# Designing a minibinder for carbonic anhydrase 2

Our target is carbonic anhydrase 2 from a Gammaproteobacteria bacterium.

Target sequence: MKDEIEDIFRNNRSWAEKISLEEPDFFHRLSQIQNPEFLWIGCSDSRVPANQITGLLPGELFVHRNVGNIIQLNDINCMTAVKFAIEELKVANIIICGHYKCSAVKAVLDNSAEGLVKKWLEPLGLLYQKNKLEFADLSPEASHNKLCELNVKAQVNSLCRSNSVLDRWENNQALNIYGLIYDIQDGLLKDLQVSISSKDDLFEFQSTAYF

Starting binder: GILEEMEEYLEEIKEELKEAAKELSREEFKEFARELLRIFYDKYKDNNIDFNNDIYVNEDGEIVYLDLSVRLR

Structure prediction before any mutation:
Amino acid sequence: MKDEIEDIFRNNRSWAEKISLEEPDFFHRLSQIQNPEFLWIGCSDSRVPANQITGLLPGELFVHRNVGNIIQLNDINCMTAVKFAIEELKVANIIICGHYKCSAVKAVLDNSAEGLVKKWLEPLGLLYQKNKLEFADLSPEASHNKLCELNVKAQVNSLCRSNSVLDRWENNQALNIYGLIYDIQDGLLKDLQVSISSKDDLFEFQSTAYF
Amino acid sequence: GILEEMEEYLEEIKEELKEAAKELSREEFKEFARELLRIFYDKYKDNNIDFNNDIYVNEDGEIVYLDLSVRLR
């Protein structure tokens, strides 16, 4: 007997029933309003599930995912999620979460990406080339880890230059941006000590993070 | 206007950074660049600006990448 889609429906019914038994009004309230505290921008990697990692329920986390957790200001898909989260949902916090053992990062290091994936990864490729000397004495594993972390820092910088983020700070409205990295080997989030809550913080970050 | 003033100042900063890269060690250059850019930032930060500074200097003291730009928002 093989019907993997039927298992999905069965699991979904069990999940919804469990929630409803604990909180009968949950799904009705959820259908009425969306008011998350967080926007999560992370990788599409199947091993990195945002709500499970953060322990947040439906409605508590607004999520954007793409290959390599790359944030480009000319990417309508990502920028739409950012704009909606900040301006409509009014999230107070944004998490940019990379992960170790990222295949997109590995593909850049190995120069093995082709076609559409290569085009999508161009910003990461440029990031690696600009910083290549900092990798010169590193093992392959250390290089992979370093670029995973550097990528998160680059995407934090990219996000902070978006109009929606800058508008929030220029209007003296709180918005906190965190750079985190997830370790699939132990299931834990690590803070990369990238916490930006103002244009002054962004200036200091730029002055020390890319140099 | 103020945008042109900022752009002229950034061009002066770029030329100073190019000359400094010829004379300073990599670590001395980093500190010089940070100080110079902080003066610029402190002068204009109360304007609604998007300021980008992205500088990379190789181990030989050569500027490999230099992007200093500003726009009014």

Every structure and outcome here is computed, and none has been measured.

## 1. N47Q

We begin in a binder loop, where Asn47 has no lasting contact with the target. Variant N47Q has a predicted affinity similar to the starting design's. The longer glutamine only grazes the target's Lys199, probably too little to matter. The starting design remains our incumbent.

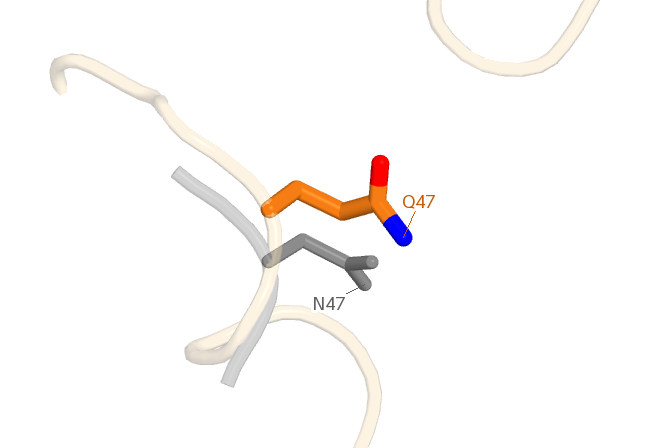
N47Q, with no target residue near enough to draw; close-ups show the old side chain in gray, the new in orange and target residues in blue. Each close-up shows one of several predicted models, with close polar atoms joined by dashes; the description keeps to bonds found in a majority of the models.

## 2. Y41M

Tyr41, in the binder's second helix, rests against the target's Asp200 and Phe203, and hydrogen-bonds to Asp200 and the backbone of residues 199 and 200. Y41M is a probable impairment of binding, and a large one. The model finds no reliable placement for the binder. Methionine offers neither ring nor hydroxyl, so it presumably cannot anchor this spot. Tyrosine stays.

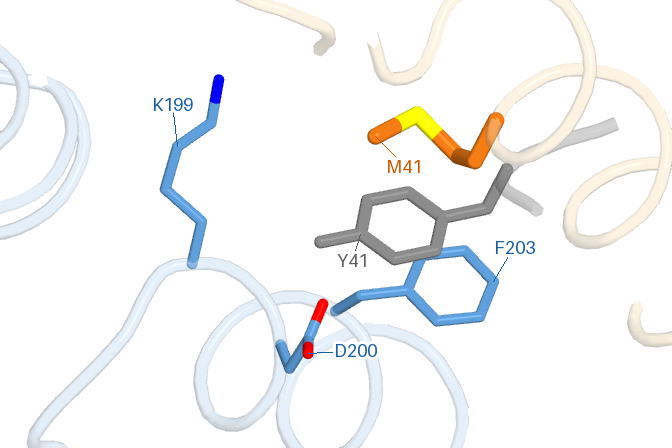
Y41M beside the target's Lys199, Asp200 and Phe203.

## 3. Y41I

Now the same tyrosine, with its packing and hydrogen bonds, becomes isoleucine. The predicted binding call for Y41I is a heavy loss, and we discard it. Again the docking is uncertain. A greasy side chain alone seems insufficient here.

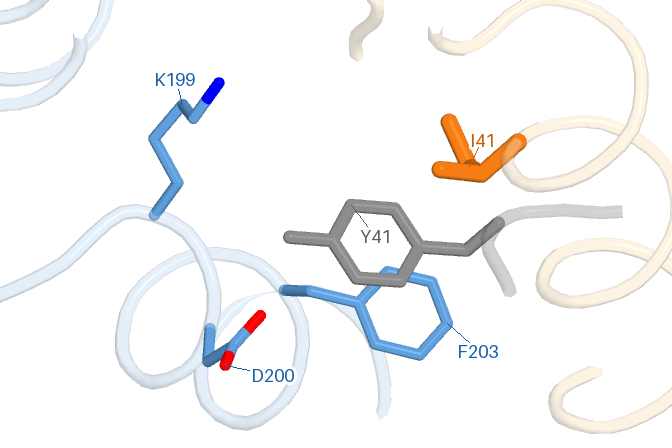
Y41I beside the target's Lys199, Asp200 and Phe203.

## 4. V57L

Val57, on the binder's first strand, makes no consistent target contact. When we examine modelled binding for V57L, the result is a gain over the incumbent. Leucine brushes the target's Leu133, and the binder's neighboring Tyr56 now meets the target's Tyr210. The extra reach may help this strand settle, though the direct contact is faint. V57L becomes the incumbent.

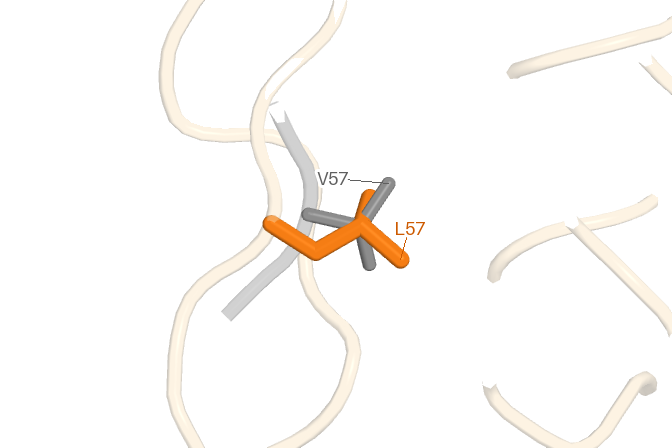
V57L, with no target residue near enough to draw.

## 5. I55L

On the same strand, Ile55 leans against the target's last residue, Phe211. Carrying I55L, the binder is expected to attach less firmly. Leucine still touches that ring, but the binder's Arg26 loses a hydrogen bond to the Phe211 backbone. Perhaps isoleucine's shape positions the target's tail better, and its early branching also suits a strand. We keep it.

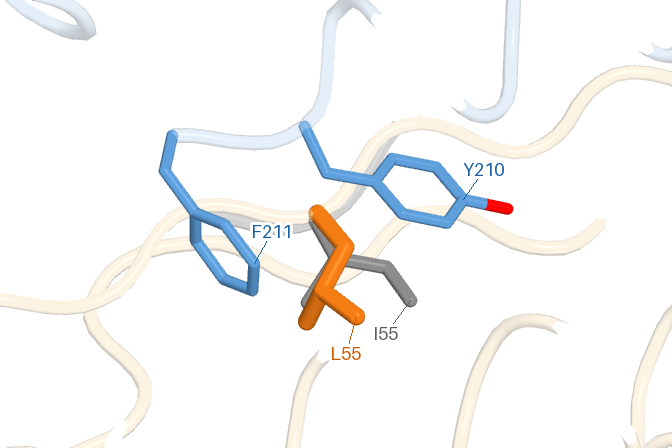
I55L near the target's Tyr210 and Phe211.

## 6. N52Y+N53F

Next come two first-strand replacements together. Both asparagines hydrogen-bond to the target's Gln206, and Asn52 also lies against the target's Arg161. Variant N52Y+N53F has higher predicted affinity than the incumbent.

Tyr52 keeps the Arg161 contact, while Phe53 nestles among the target's Phe203, Gln206, Ser207 and Phe211. Burying aromatic surface plausibly outweighs the lost contacts, which include the one between the binder's Tyr56 and the target's Tyr210. We cannot credit either replacement alone, and both go forward.

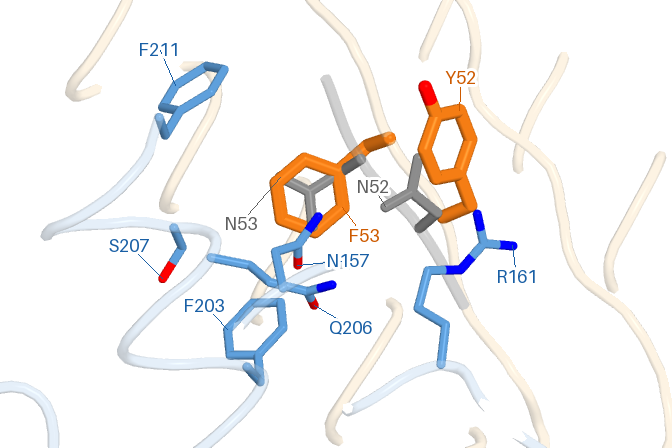
N52Y+N53F among the target's Asn157, Arg161, Phe203, Gln206, Ser207 and Phe211.

## 7. R34N

Back in the second helix, the binder's Arg34 lies against the target's Ser207 and hydrogen-bonds to its backbone. R34N is a probable severe impairment of binding, with no trustworthy bound arrangement. Asparagine is likely too short to reach that backbone, and it lacks the charge. Arginine stays.

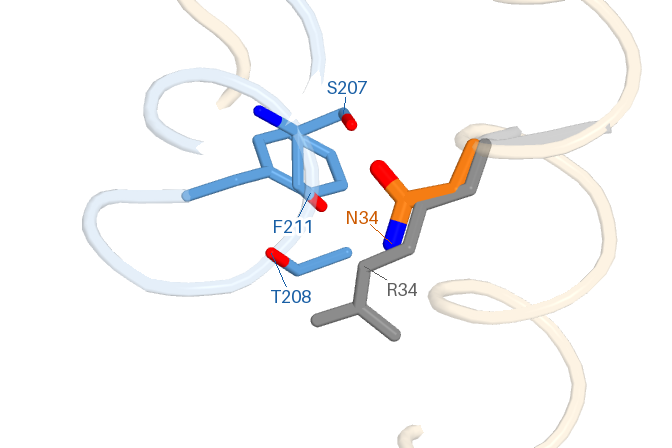
R34N, overlaid on the earlier design's pose, with the target's Ser207, Thr208 and Phe211.

## 8. D50Y

Asp50, on the first strand, forms a salt bridge with the target's Arg161 and touches its Leu166. The computed binding call for D50Y is a large loss. The model cannot place this variant with confidence, so we can only suspect that a small acid suits these positively charged surroundings better than a bulky neutral ring. We retain aspartate.

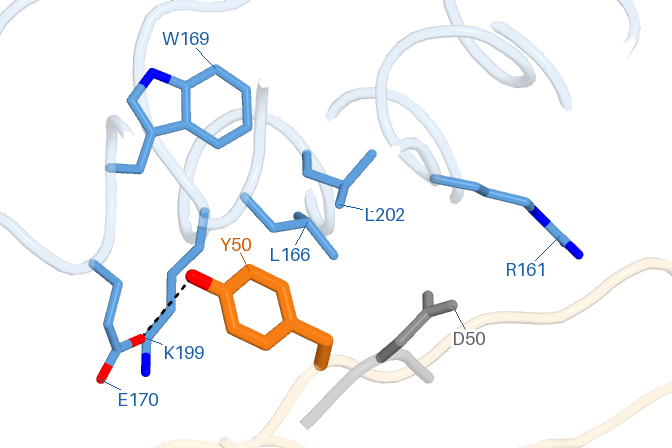
D50Y with the target's Arg161, Leu166, Trp169, Glu170, Lys199 and Leu202.

## 9. R73M

The binder's terminal Arg73 looks busy. It hydrogen-bonds to the target's Asn163, touches Leu166 and Glu170, and forms salt bridges with Asp167 and Glu170. For R73M, modelled binding comes out about level with the incumbent, which stands.

Methionine keeps only the Leu166 contact, and a salt bridge from the binder's Lys45 to the target's Asp200 also disappears. Why so little effect? Polar contacts at a mobile chain end may barely repay the cost of shedding water.

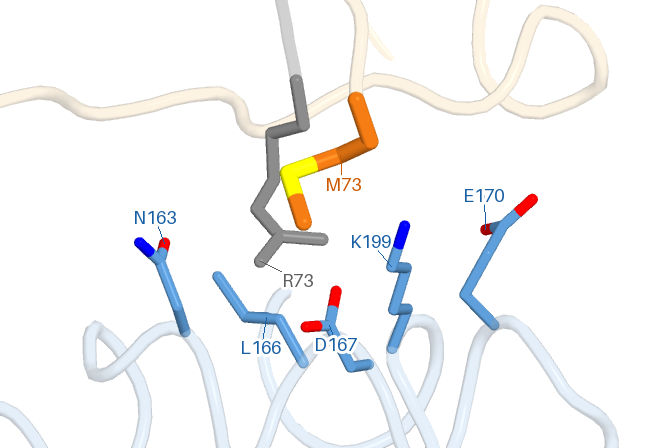
R73M with the target's Asn163, Leu166, Asp167, Glu170 and Lys199.

## 10. R34K

We return to Arg34 and its hold on the target's Ser207. Carrying R34K, the binder is predicted to attach less firmly. Lysine touches the target's Ser207 and Phe211 but misses the backbone hydrogen bond. Length and charge seem to recover part of what asparagine lost, with arginine's guanidinium group supplying the rest. Arg34 remains.

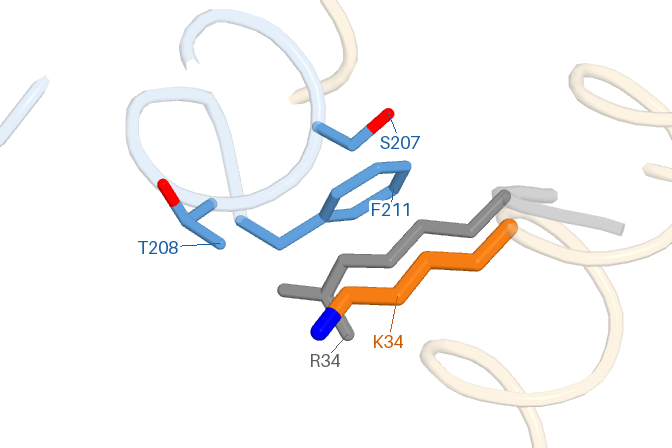
R34K beside the target's Ser207, Thr208 and Phe211.

## 11. Y41F

What if Tyr41 keeps its ring, which rests on the target's Asp200 and Phe203, but gives up its hydrogen-bonding hydroxyl? Variant Y41F has lower predicted affinity than the incumbent, though the drop is smaller than with methionine or isoleucine.

Phenylalanine sits against the target's Lys199, Asp200 and Phe203 without those hydrogen bonds. Together, the three variants suggest that the ring seats the binder and the hydroxyl secures it. We keep tyrosine.

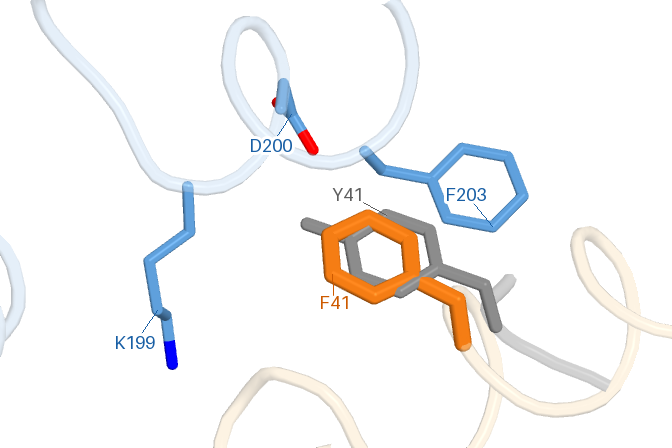
Y41F beside the target's Lys199, Asp200 and Phe203.

## 12. Y52F

We make the same replacement at the binder's Tyr52, which lies against the target's Arg161. Y52F is a probable improvement in binding and becomes the incumbent.

The ring now contacts the target's Leu166 and Leu202 as well, suggesting that it fits this greasy patch better without a hydroxyl. Polar contacts shift too: the binder's Asp50 switches from the target's Arg161 to Lys199, and the binder's Phe51 gains a backbone hydrogen bond to the target's Gln206.

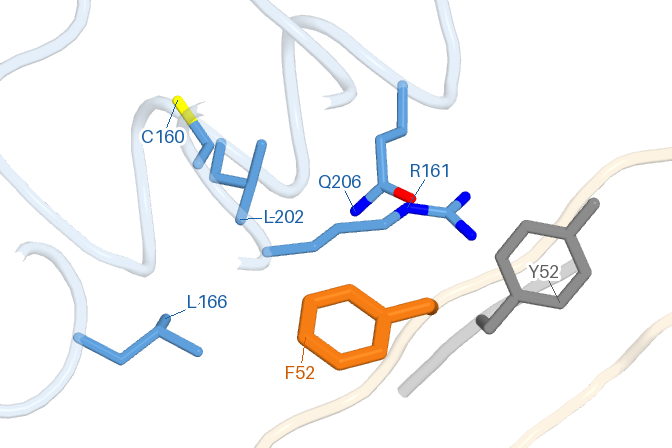
Y52F among the target's Cys160, Arg161, Leu166, Leu202 and Gln206.

## 13. I55F

Now Ile55, resting on the target's Phe211, becomes aromatic. The predicted binding call for I55F is a loss. The two rings touch, but the binder's Lys30 loses its contact with Phe211, and salt bridges rearrange. As with leucine, a different shape seems to unsettle the target's tail. Isoleucine stays.

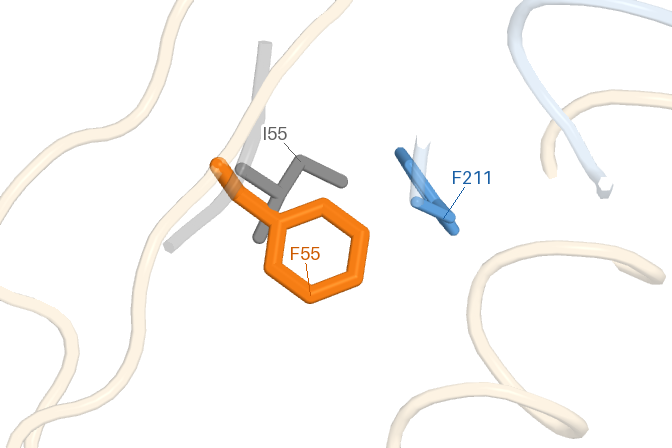
I55F beside the target's Phe211.

## 14. R71Y

Arg71, on the binder's second strand, hydrogen-bonds to the target's Asn163. With R71Y, modelled binding shows a gain over the incumbent, and we carry it forward. Tyrosine makes no persistent target contact, although the binder's distant Arg26 gains a salt bridge with the target's Glu134. Removing a positive charge near the target's Arg161 might help, but the contacts do not really explain this result.

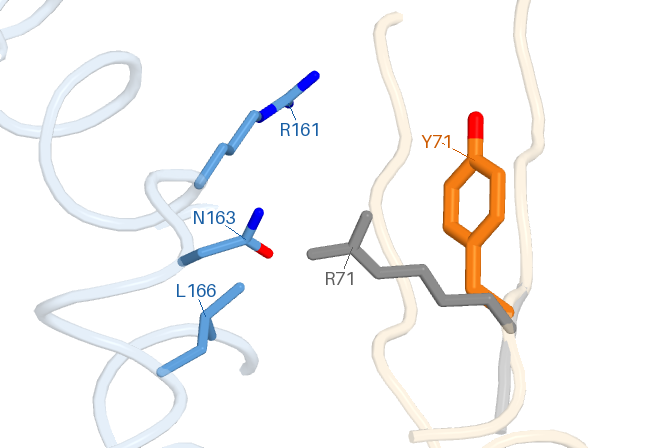
R71Y near the target's Arg161, Asn163 and Leu166.

## 15. D54Y

Asp54, on the first strand, now forms a salt bridge with the target's Arg161. Carrying D54Y, the binder is expected to attach far less firmly. Tyrosine reaches the target's Lys130, Tyr210 and Phe211, but the salt bridge goes, as does a hydrogen bond from the binder's Lys30 to the Phe211 backbone. The added packing apparently cannot compensate, so we keep aspartate.

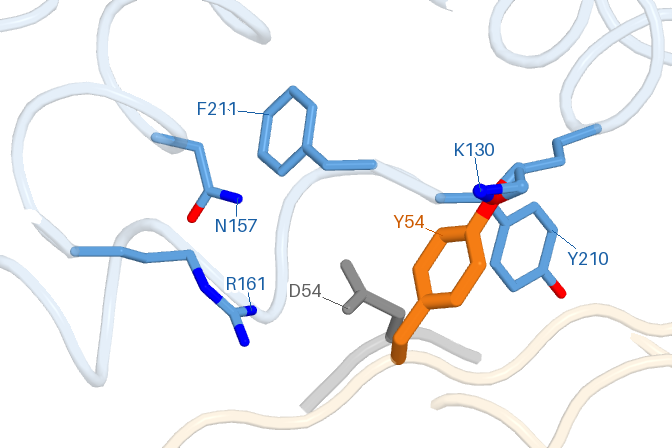
D54Y with the target's Lys130, Asn157, Arg161, Tyr210 and Phe211.

## What this target wants

Our best design carries N52F+N53F+V57L+R71Y. It has a confidently modelled interface and is predicted to bind far better than the starting design.

Final binder: GILEEMEEYLEEIKEELKEAAKELSREEFKEFARELLRIFYDKYKDNNIDFFFDIYLNEDGEIVYLDLSVYLR

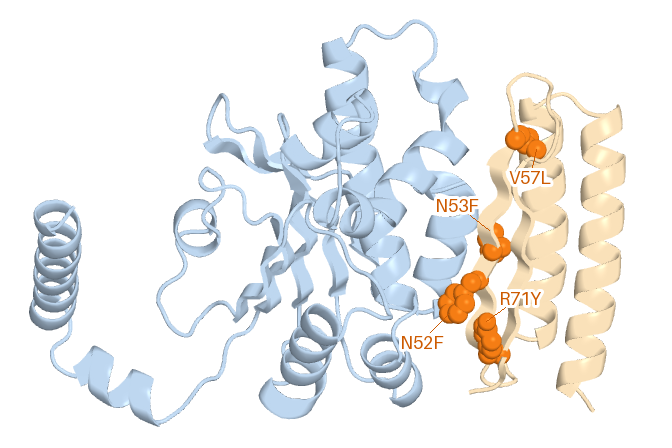
The final complex, with the target in pale blue, the binder in pale orange and the changed side chains as orange spheres.

On the binder's second helix, the predictions favor two anchors that hydrogen-bond to the target's backbone: Tyr41, with both ring and hydroxyl, and Arg34, with its long reach and guanidinium group.

Along the first strand, they favor phenylalanine at 52, against the target's Arg161 and Leu202, and at 53, against its Phe203, although 53 was never changed alone. They prefer isoleucine at 55, beside the target's Phe211, and aspartates at 50 and 54, facing its Lys199 and Arg161. Leu57 and Tyr71 help for less obvious reasons, while binder positions 47 and 73 tolerate the replacements tried.

The predictions argue against trimming either anchor, reshaping Ile55 or trading those aspartates for bulky rings. Aromatic side chains appear to pay where they fill a greasy patch, and to cost where they displace a well-placed charge pair.